Interviewer: The binder covers a patch of loops and neighbouring helix on a CBS domain protein from Heliobacteriaceae.

The target sequence is: MIVRDKMVTPVITTGIFTPIRDALRMMTEKNIRRLPVIDDKERLVGIVAFHDIDKAMRSPGVIPLTPVEWVMTKNPVYVEATMPLADSVRMMRRYKVSCLPVVAGEKVVGILSVSDILQLCADLLEAGQ

The starting minibinder, 72 residues long, is: HLTELEKAVRLIYRIMRKVMELDIDDSEELWELWLKEMAKEDPELAEIIKKNEPQFKKHFFNMLEFKRKKNQ

Predicted complex (target, then binder):
């Protein structure tokens, strides 16, 4: 079982220049908590969390037009789509992250979360009945 | 399509990121360098900022403080 088998796809991403208010609106409308940030060549350059944007909008020196690049976590931990799923779970534990952007080559192709792993666990437990 | 305001904000943050890559701790020195780089890219915008220096400088220091806290 590899990451591709359980990742969420298609993935919703945003560009580095996207205003944080627009990123927040998109995350609210689509009920997503993490948004991979890509450059103009669609390469993964960051990740932004709903909580981080929400908190940043209350800070001095941040305005609704502030680009996500200013707020995002640069160079996030990510995994290859062909990685064994068990190794991706070890990555989540090692780096203390609940979400991993999934790449194939240089492009973001999905997102894998602790929620996806828990759903797999629930499915396996039910199948054992 | 970007509005003129969105284009200005993008430039402001891009130049700020550029000057923060330098190993400069003095906020006043960073302000002067940032304004100099802004004038190269958009002289008209830089002149507006300079005419309203107290307000923009306060905003600049708030932006700088936000980024310094985030990097901790």
């Amino acid at each position: 079982m590899i990451v591709r088998d359980k990742m969420v796809t298609p993935v919703i991403t945003t560009g580095i220049f996207t205003p944080i208010r627009d990123a927040l609106r998109m995350m609210t409308e689509k009920n997503i908590r993490r948004l991979p940030v890509i450059d103009d060549k669609e390469r993964l350059v960051g990740i932004v969390a709903f909580h981080d944007i929400d908190k940043a909008m209350r800070s001095p020196g941040v305005i609704p037009l502030t680009p996500v690049e200013w707020v995002m976590t640069k160079n996030p931990v990510y995994v290859e789509a062909t990685m064994p799923l068990a190794d991706s779970v070890r990555m989540m534990r090692r780096y203390k992250v609940s979400c991993l952007p999934v790449v194939a080559g240089e492009k973001v192709v999905g997102i894998l979360s602790v929620s996806d792993i828990l759903q797999l666990c629930a499915d396996l437990l039910e199948a054992g009945q | 399509h970007l509005t003129e305001l969105e284009k200005a904000v993008r430039l402001i943050y891009r130049i700020m990121r550029k000057v923060m890559e330098l190993d400069i701790d003095d906020s006043e020195e960073l302000w002067e360098l940032w304004l100099k780089e802004m004038a190269k890219e958009d002289p008209e915008l830089a002149e507006i900022i300079k005419k309203n220096e107290p307000q923009f400088k306060k905003h600049f220091f708030n932006m700088l403080e936000f980024k310094r806290k985030k990097n901790q």

What does that patch offer?

Designer: Mostly nonpolar surface, including the target's Pro60 to Pro67 loop and Trp70, with charged Glu69 alongside. The binder meets it with helices 1 and 3. All structures and binding effects here are computed predictions, not experimental findings. Residues are the binder's unless I assign them to the target.

Interviewer: The first candidate changes Arg17 to His and Met20 to Phe. Is that predicted to strengthen or weaken binding?

Designer: To weaken it greatly. On helix 1, Arg17 forms a salt bridge with target Glu69, and Met20 rests on target Trp70. The candidate has no reliable placement, but short, mostly neutral histidine probably cannot keep that bridge. The starting design remains the current lead.

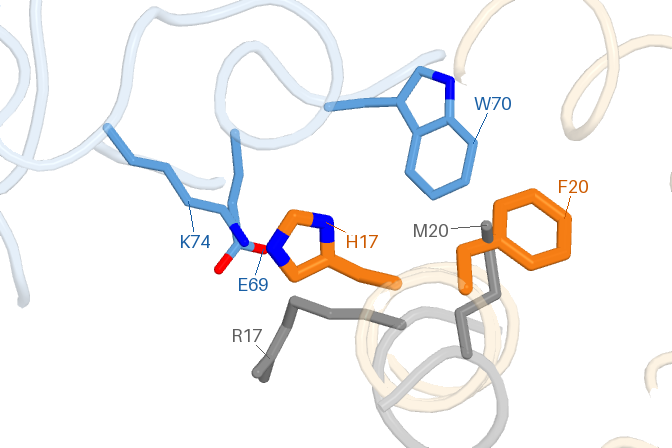
Arg17 to His and Met20 to Phe, with old side chains gray, new ones orange, and target Glu69, Trp70 and Lys74 blue. Each close-up shows one of several predicted models, with close polar atoms joined by dashes; the discussion ignores those that don't recur across predictions.

Interviewer: With Glu6 to Val and Asn62 to Glu, is it a weaker or stronger partner?

Designer: Much weaker, by prediction, with no clear binding arrangement. Glu6 on helix 1 only grazes target Arg21 and Leu65, while Asn62 on helix 3 lies against target Pro60. Those modest contacts don't explain so large a loss.

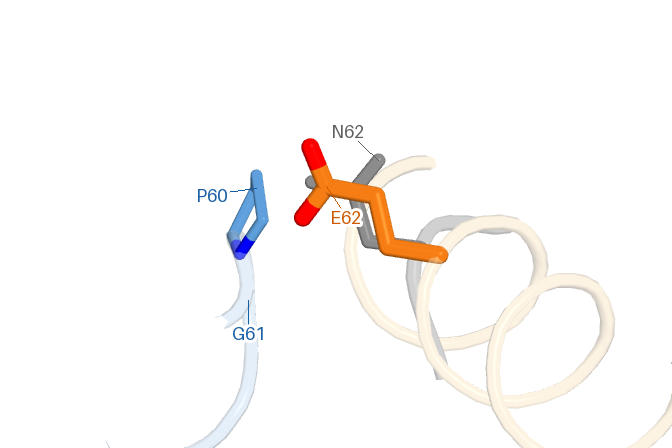
Asn62 to Glu, with target Pro60 and Gly61.

Interviewer: Is binding preserved with Val9 to Tyr and Asn62 to Asp?

Designer: Preserved and improved, in the model. Val9 on helix 1 touches target Leu65; tyrosine reaches target Ile63 too, plausibly covering more nonpolar surface. Asp62 stays against target Pro60. Met63 gains a backbone hydrogen bond to target Trp70, and Lys67 shifts its hydrogen bond from the backbone of target Trp70 to that of target Glu69. Both edits enter the current lead.

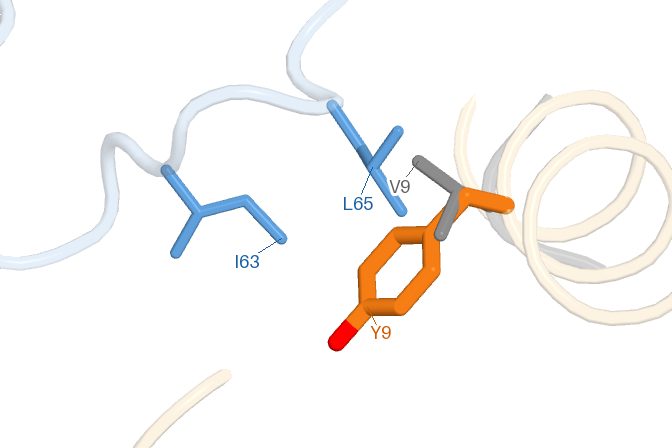
Val9 to Tyr, with target Ile63 and Leu65.

Interviewer: Does a candidate with Arg17 to Lys and Met63 to Phe retain less affinity than the current lead?

Designer: Yes, far less is predicted, and its position is uncertain. Lysine keeps the charge that pairs with target Glu69. Met63 on helix 3 sits against target Gly61, where a rigid ring may fit poorly, though the edits aren't separated.

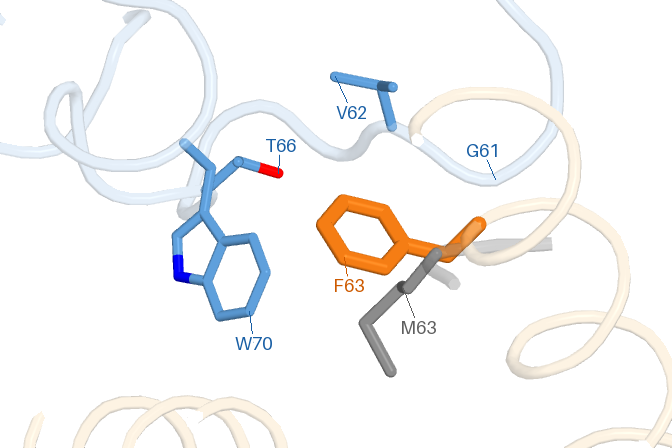
Met63 to Phe, with target Gly61, Val62, Thr66 and Trp70.

Interviewer: Is binding diminished by Glu6 to Tyr and Phe66 to Glu?

Designer: Yes, sharply, in a prediction that yields no dependable complex. In the current lead, Glu6 pairs with target Arg21, and Phe66 on helix 3 nestles among target Ala56, Ser59, Val62, Trp70 and Val71. Removing a salt bridge and burying a charge could both be costly.

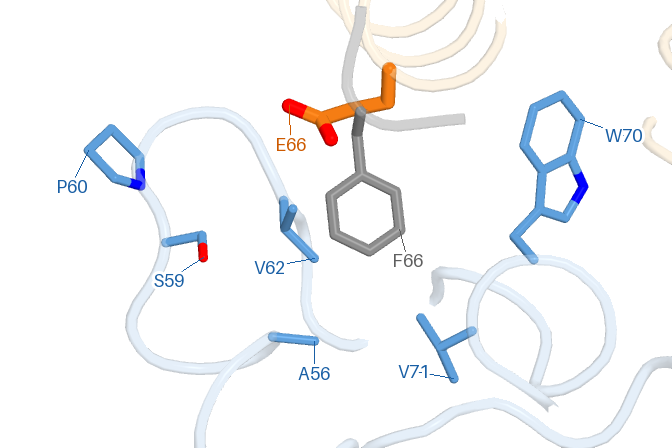
Phe66 to Glu, with target Ala56, Ser59, Val62, Trp70 and Val71.

Interviewer: With Phe66 to Trp and Lys70 to Ile, would it bind better or worse than the current lead?

Designer: Far worse, as modelled, with no convincing fit. Tryptophan may be too large for the space Phe66 fills. On the same helix, isoleucine's side chain cannot replace the hydrogen bond from Lys70 to the backbone of target Val71.

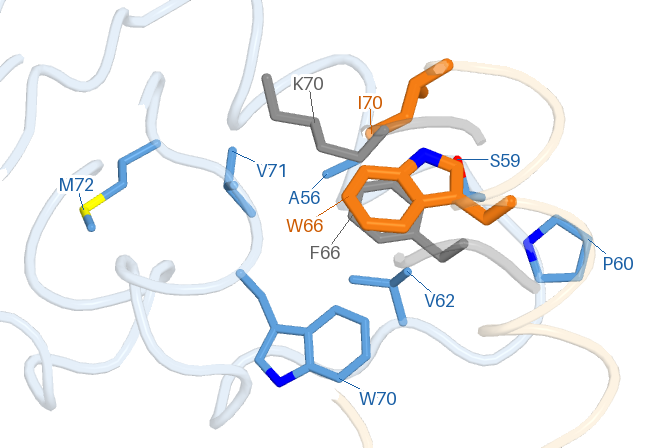
Phe66 to Trp and Lys70 to Ile, with target Ala56, Val62, Trp70, Val71 and Met72.

Interviewer: Are Tyr9 to Ala and Met16 to Trp predicted to strengthen or weaken binding?

Designer: To weaken it severely, leaving the new contacts unknown. Alanine presumably cannot span target Ile63 and Leu65 as tyrosine does, and tryptophan might crowd target Trp70, which Met16 touches from helix 1.

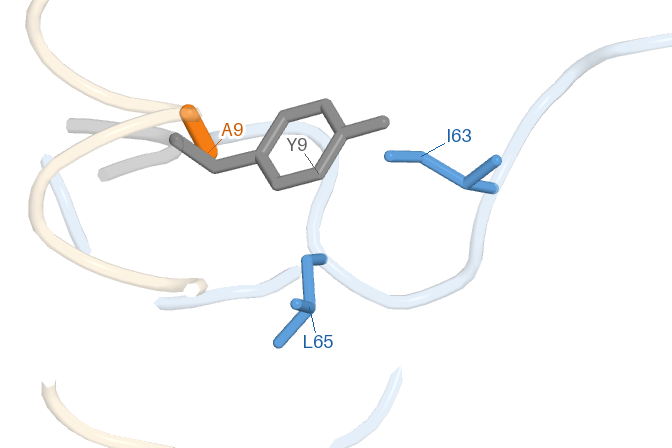
Tyr9 to Ala, with target Ile63 and Leu65.

Interviewer: Do Tyr13 to Gln and Asp62 to Val make a weaker or stronger partner?

Designer: A much weaker one is expected, with no settled placement. Tyr13 on helix 1 lies against target Thr66, Pro67 and Trp70 and hydrogen-bonds to that threonine. Glutamine probably misses the ring's broad packing, though valine beside target Pro60 could also contribute.

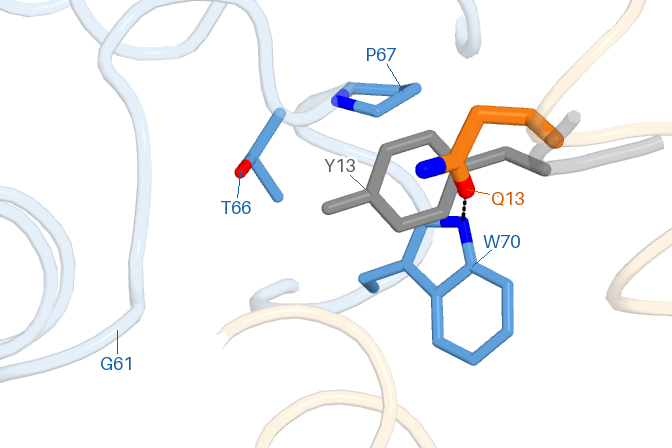
Tyr13 to Gln, with target Gly61, Thr66, Pro67 and Trp70.

Interviewer: Is binding preserved with Arg10 to Phe and Lys67 to Phe?

Designer: No, predicted binding is reduced. Position 10 on helix 1 trades target Phe17 for target Pro19. On helix 3, Phe67 touches target Trp70 and Lys74 but lacks lysine's hydrogen bond to target Glu69. Met63's backbone bond and Phe66's contact with target Trp70 also go, so the added rings may unsettle their neighbours.

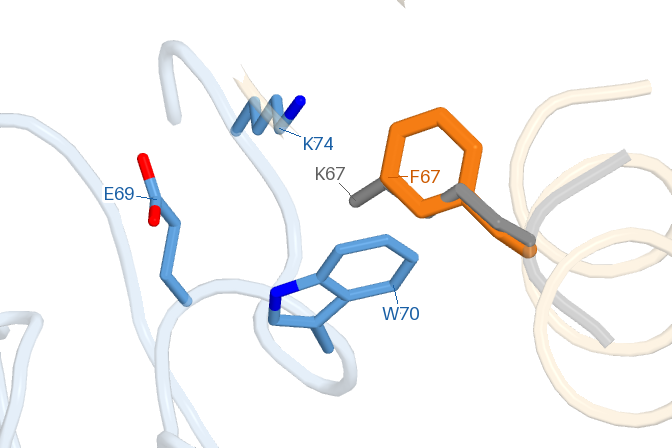
Lys67 to Phe, with target Glu69, Trp70 and Lys74.

Interviewer: With Tyr9 to Leu and Arg14 to Met, does it retain less affinity?

Designer: Yes, much less, by prediction, and no trustworthy arrangement emerges. Arg14 on helix 1 has no steady target contact, so I suspect leucine covers target Ile63 and Leu65 less well than tyrosine. An indirect effect of Met14 remains possible.

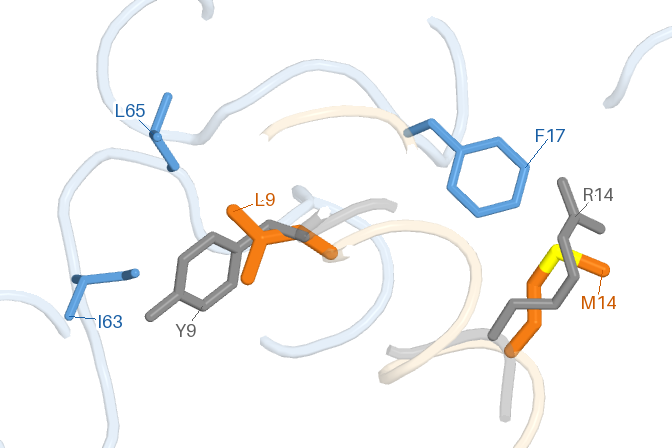
Tyr9 to Leu and Arg14 to Met, with target Phe17, Ile63 and Leu65.

Interviewer: Is binding diminished by Met16 to Ala and Lys67 to Leu?

Designer: No, computed binding is about the same. Ala16 still touches target Trp70, while Leu67 only brushes it. Helix 3 loses hydrogen bonds, but Tyr13 gains target Ile63 and Arg17 gains target Trp70, which may compensate. Neither edit is kept.

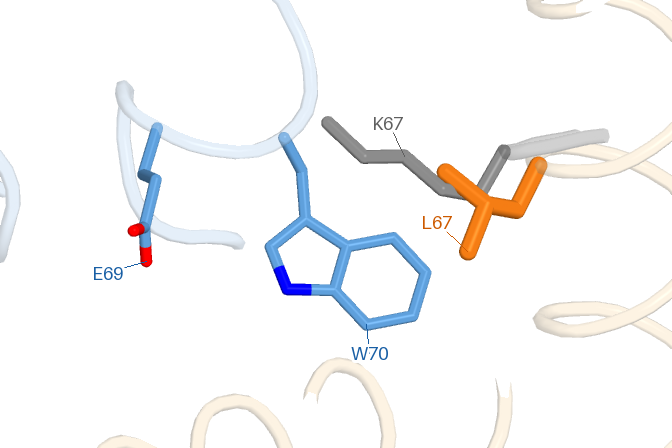
Lys67 to Leu, with target Glu69 and Trp70.

Interviewer: Would a candidate with Met63 to Lys and Lys67 to Ala bind better or worse?

Designer: Far worse, according to the model, which cannot place it reliably. Lys63 would put a charge where methionine meets target Gly61, and Ala67 would likely give up packing on target Trp70 and the bond to target Glu69.

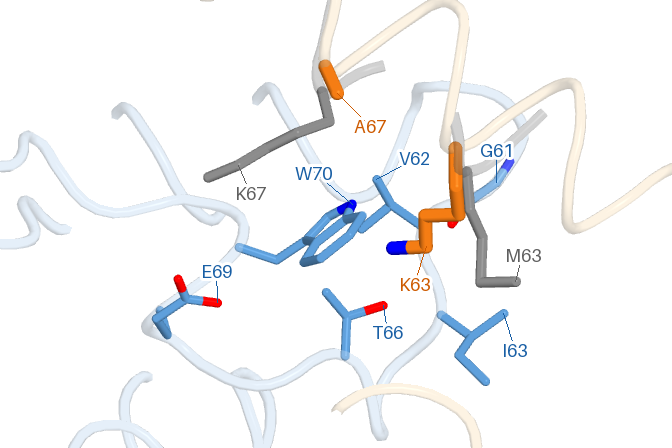
Met63 to Lys and Lys67 to Ala, laid onto the current lead's pose, with target Gly61, Val62, Glu69 and Trp70.

Interviewer: Should Glu6 to Ile and Arg17 to His strengthen or weaken binding?

Designer: They are predicted to weaken it greatly, with no well-defined complex. Both replace salt-bridging residues, the partners of target Arg21 and Glu69 respectively, so lost charge pairing is a reasonable inference.

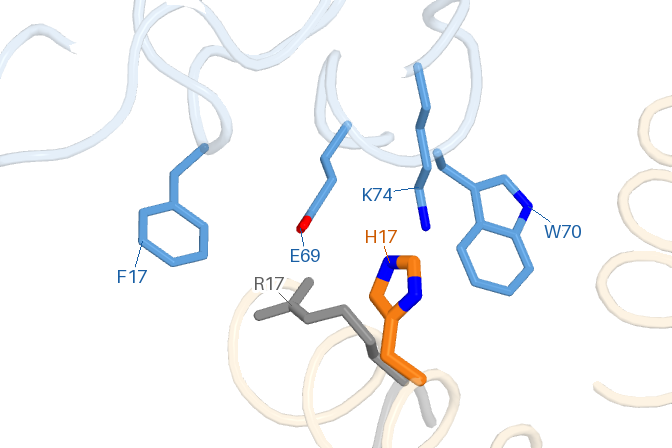
Arg17 to His, with target Phe17, Glu69, Trp70 and Lys74.

Interviewer: Is it a weaker or stronger partner with Met16 to Asp and His59 to Asp?

Designer: Weaker, the prediction suggests. Asp16 still meets target Trp70, but a carboxylate probably suits that ring poorly. His59 on helix 3 touches target Gly61, whereas Asp59 makes no steady contact. Leu5 and Met20 also lose hold of target Leu65 and Trp70, respectively.

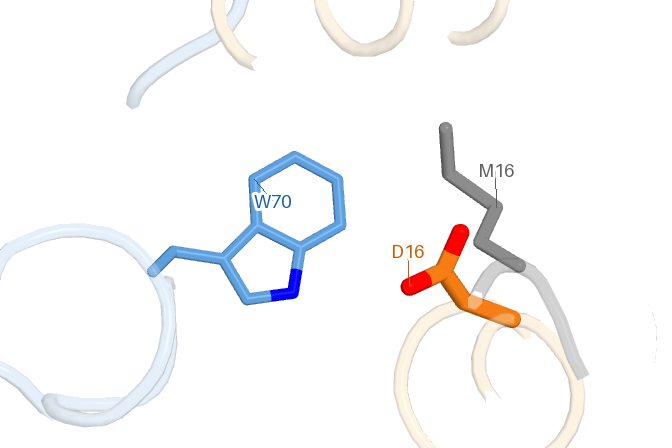
Met16 to Asp, with target Trp70.

Interviewer: Is binding preserved with Leu5 to Glu and His59 to Phe?

Designer: Preserved and greatly improved, as computed. Both positions keep their partners: Glu5 on helix 1 touches target Leu65, and Phe59 touches target Gly61. Glycine leaves its backbone exposed, which may suit a flat, nonpolar ring. Asp62 gains target Gly61 and Met63 gains packing on target Val62 and Trp70, although Met63's backbone bond goes and Phe66 loses target Trp70 and Val71. Both edits join the current lead, with the credit unresolved.

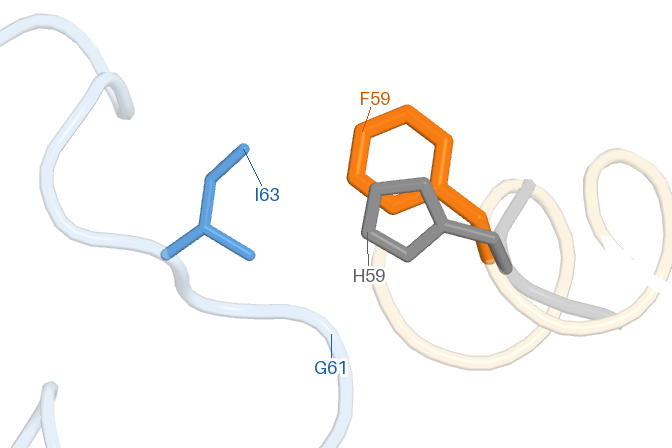
His59 to Phe, with target Gly61 and Ile63.

Interviewer: With His1 to Ser and Tyr13 to Phe, does it retain less affinity than the current lead?

Designer: No, it is predicted to hold more. Phe13 gives up the hydrogen bond to target Thr66 but keeps the ring's packing and adds target Ile63, suggesting the hydroxyl is dispensable. Asp62 slips off target Gly61. Position 1, in a loop, has no steady contact either way. Both edits are carried forward.

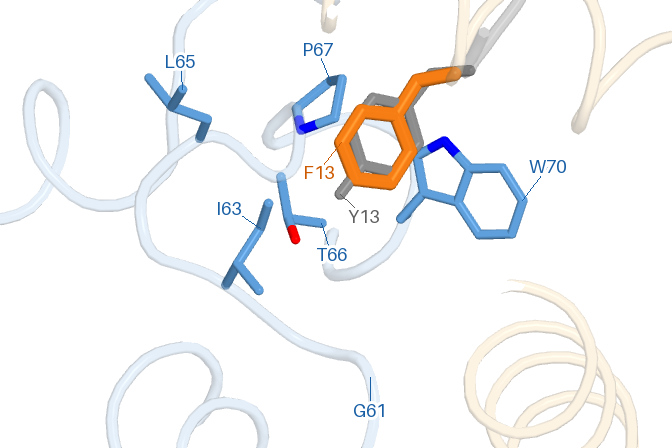
Tyr13 to Phe, with target Ile63, Thr66, Pro67 and Trp70.

Interviewer: Is binding diminished by Arg17 to Lys and Lys67 to Arg?

Designer: No, modelled binding is essentially unchanged. Lys17 keeps the bridge to target Glu69 and also touches target Trp70. Arg67, like lysine, lies on target Trp70 near the like charge of target Lys74. That tolerance points to Phe63 as the likelier problem in the earlier Lys17 candidate. The current lead stands.

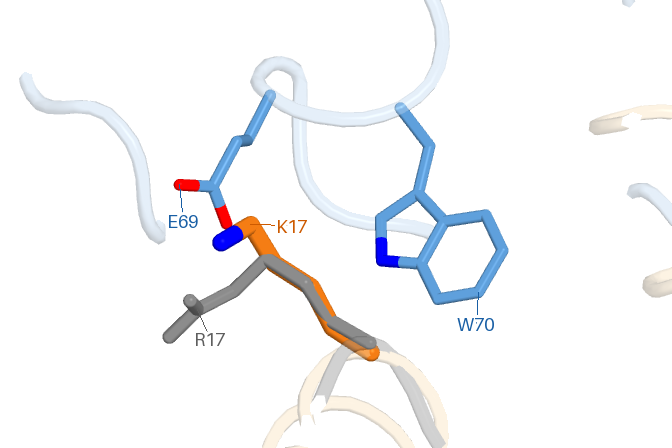
Arg17 to Lys, with target Glu69 and Trp70.

Interviewer: Which design comes out best overall?

Designer: The one carrying His1 to Ser, Leu5 to Glu, Val9 to Tyr, Tyr13 to Phe, His59 to Phe and Asn62 to Asp. It is predicted to bind far better than the start, with a confidently modelled interface.

Its sequence is: SLTEEEKAYRLIFRIMRKVMELDIDDSEELWELWLKEMAKEDPELAEIIKKNEPQFKKFFFDMLEFKRKKNQ

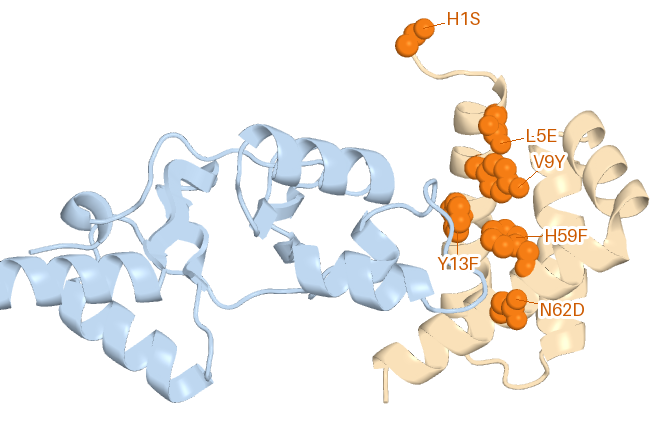
The whole final complex, with the target pale blue, the binder pale orange and side chains that differ from the start as orange spheres.

Interviewer: So what does this target want from a binder?

Designer: The predictions favor aromatic rings along its loop: Tyr9 on target Ile63 and Leu65, Phe13 on target Thr66 and Pro67, Phe59 on target Gly61, and Phe66 by target Ala56, Ser59 and Val62. Phe13 and methionines 16, 20 and 63 surround target Trp70. The favored polar contacts are Glu6 with target Arg21, arginine or lysine at 17 with target Glu69, and Lys70 with the target backbone. Position 67 appears to accept lysine, arginine or leucine.

They disfavor charges at 16, 59, 63 and 66, bulkier rings at 16, 20, 63 and 66, histidine at 17, and removing the rings at 9 or 13. Because the edits come in pairs, each of those single-position preferences is an inference.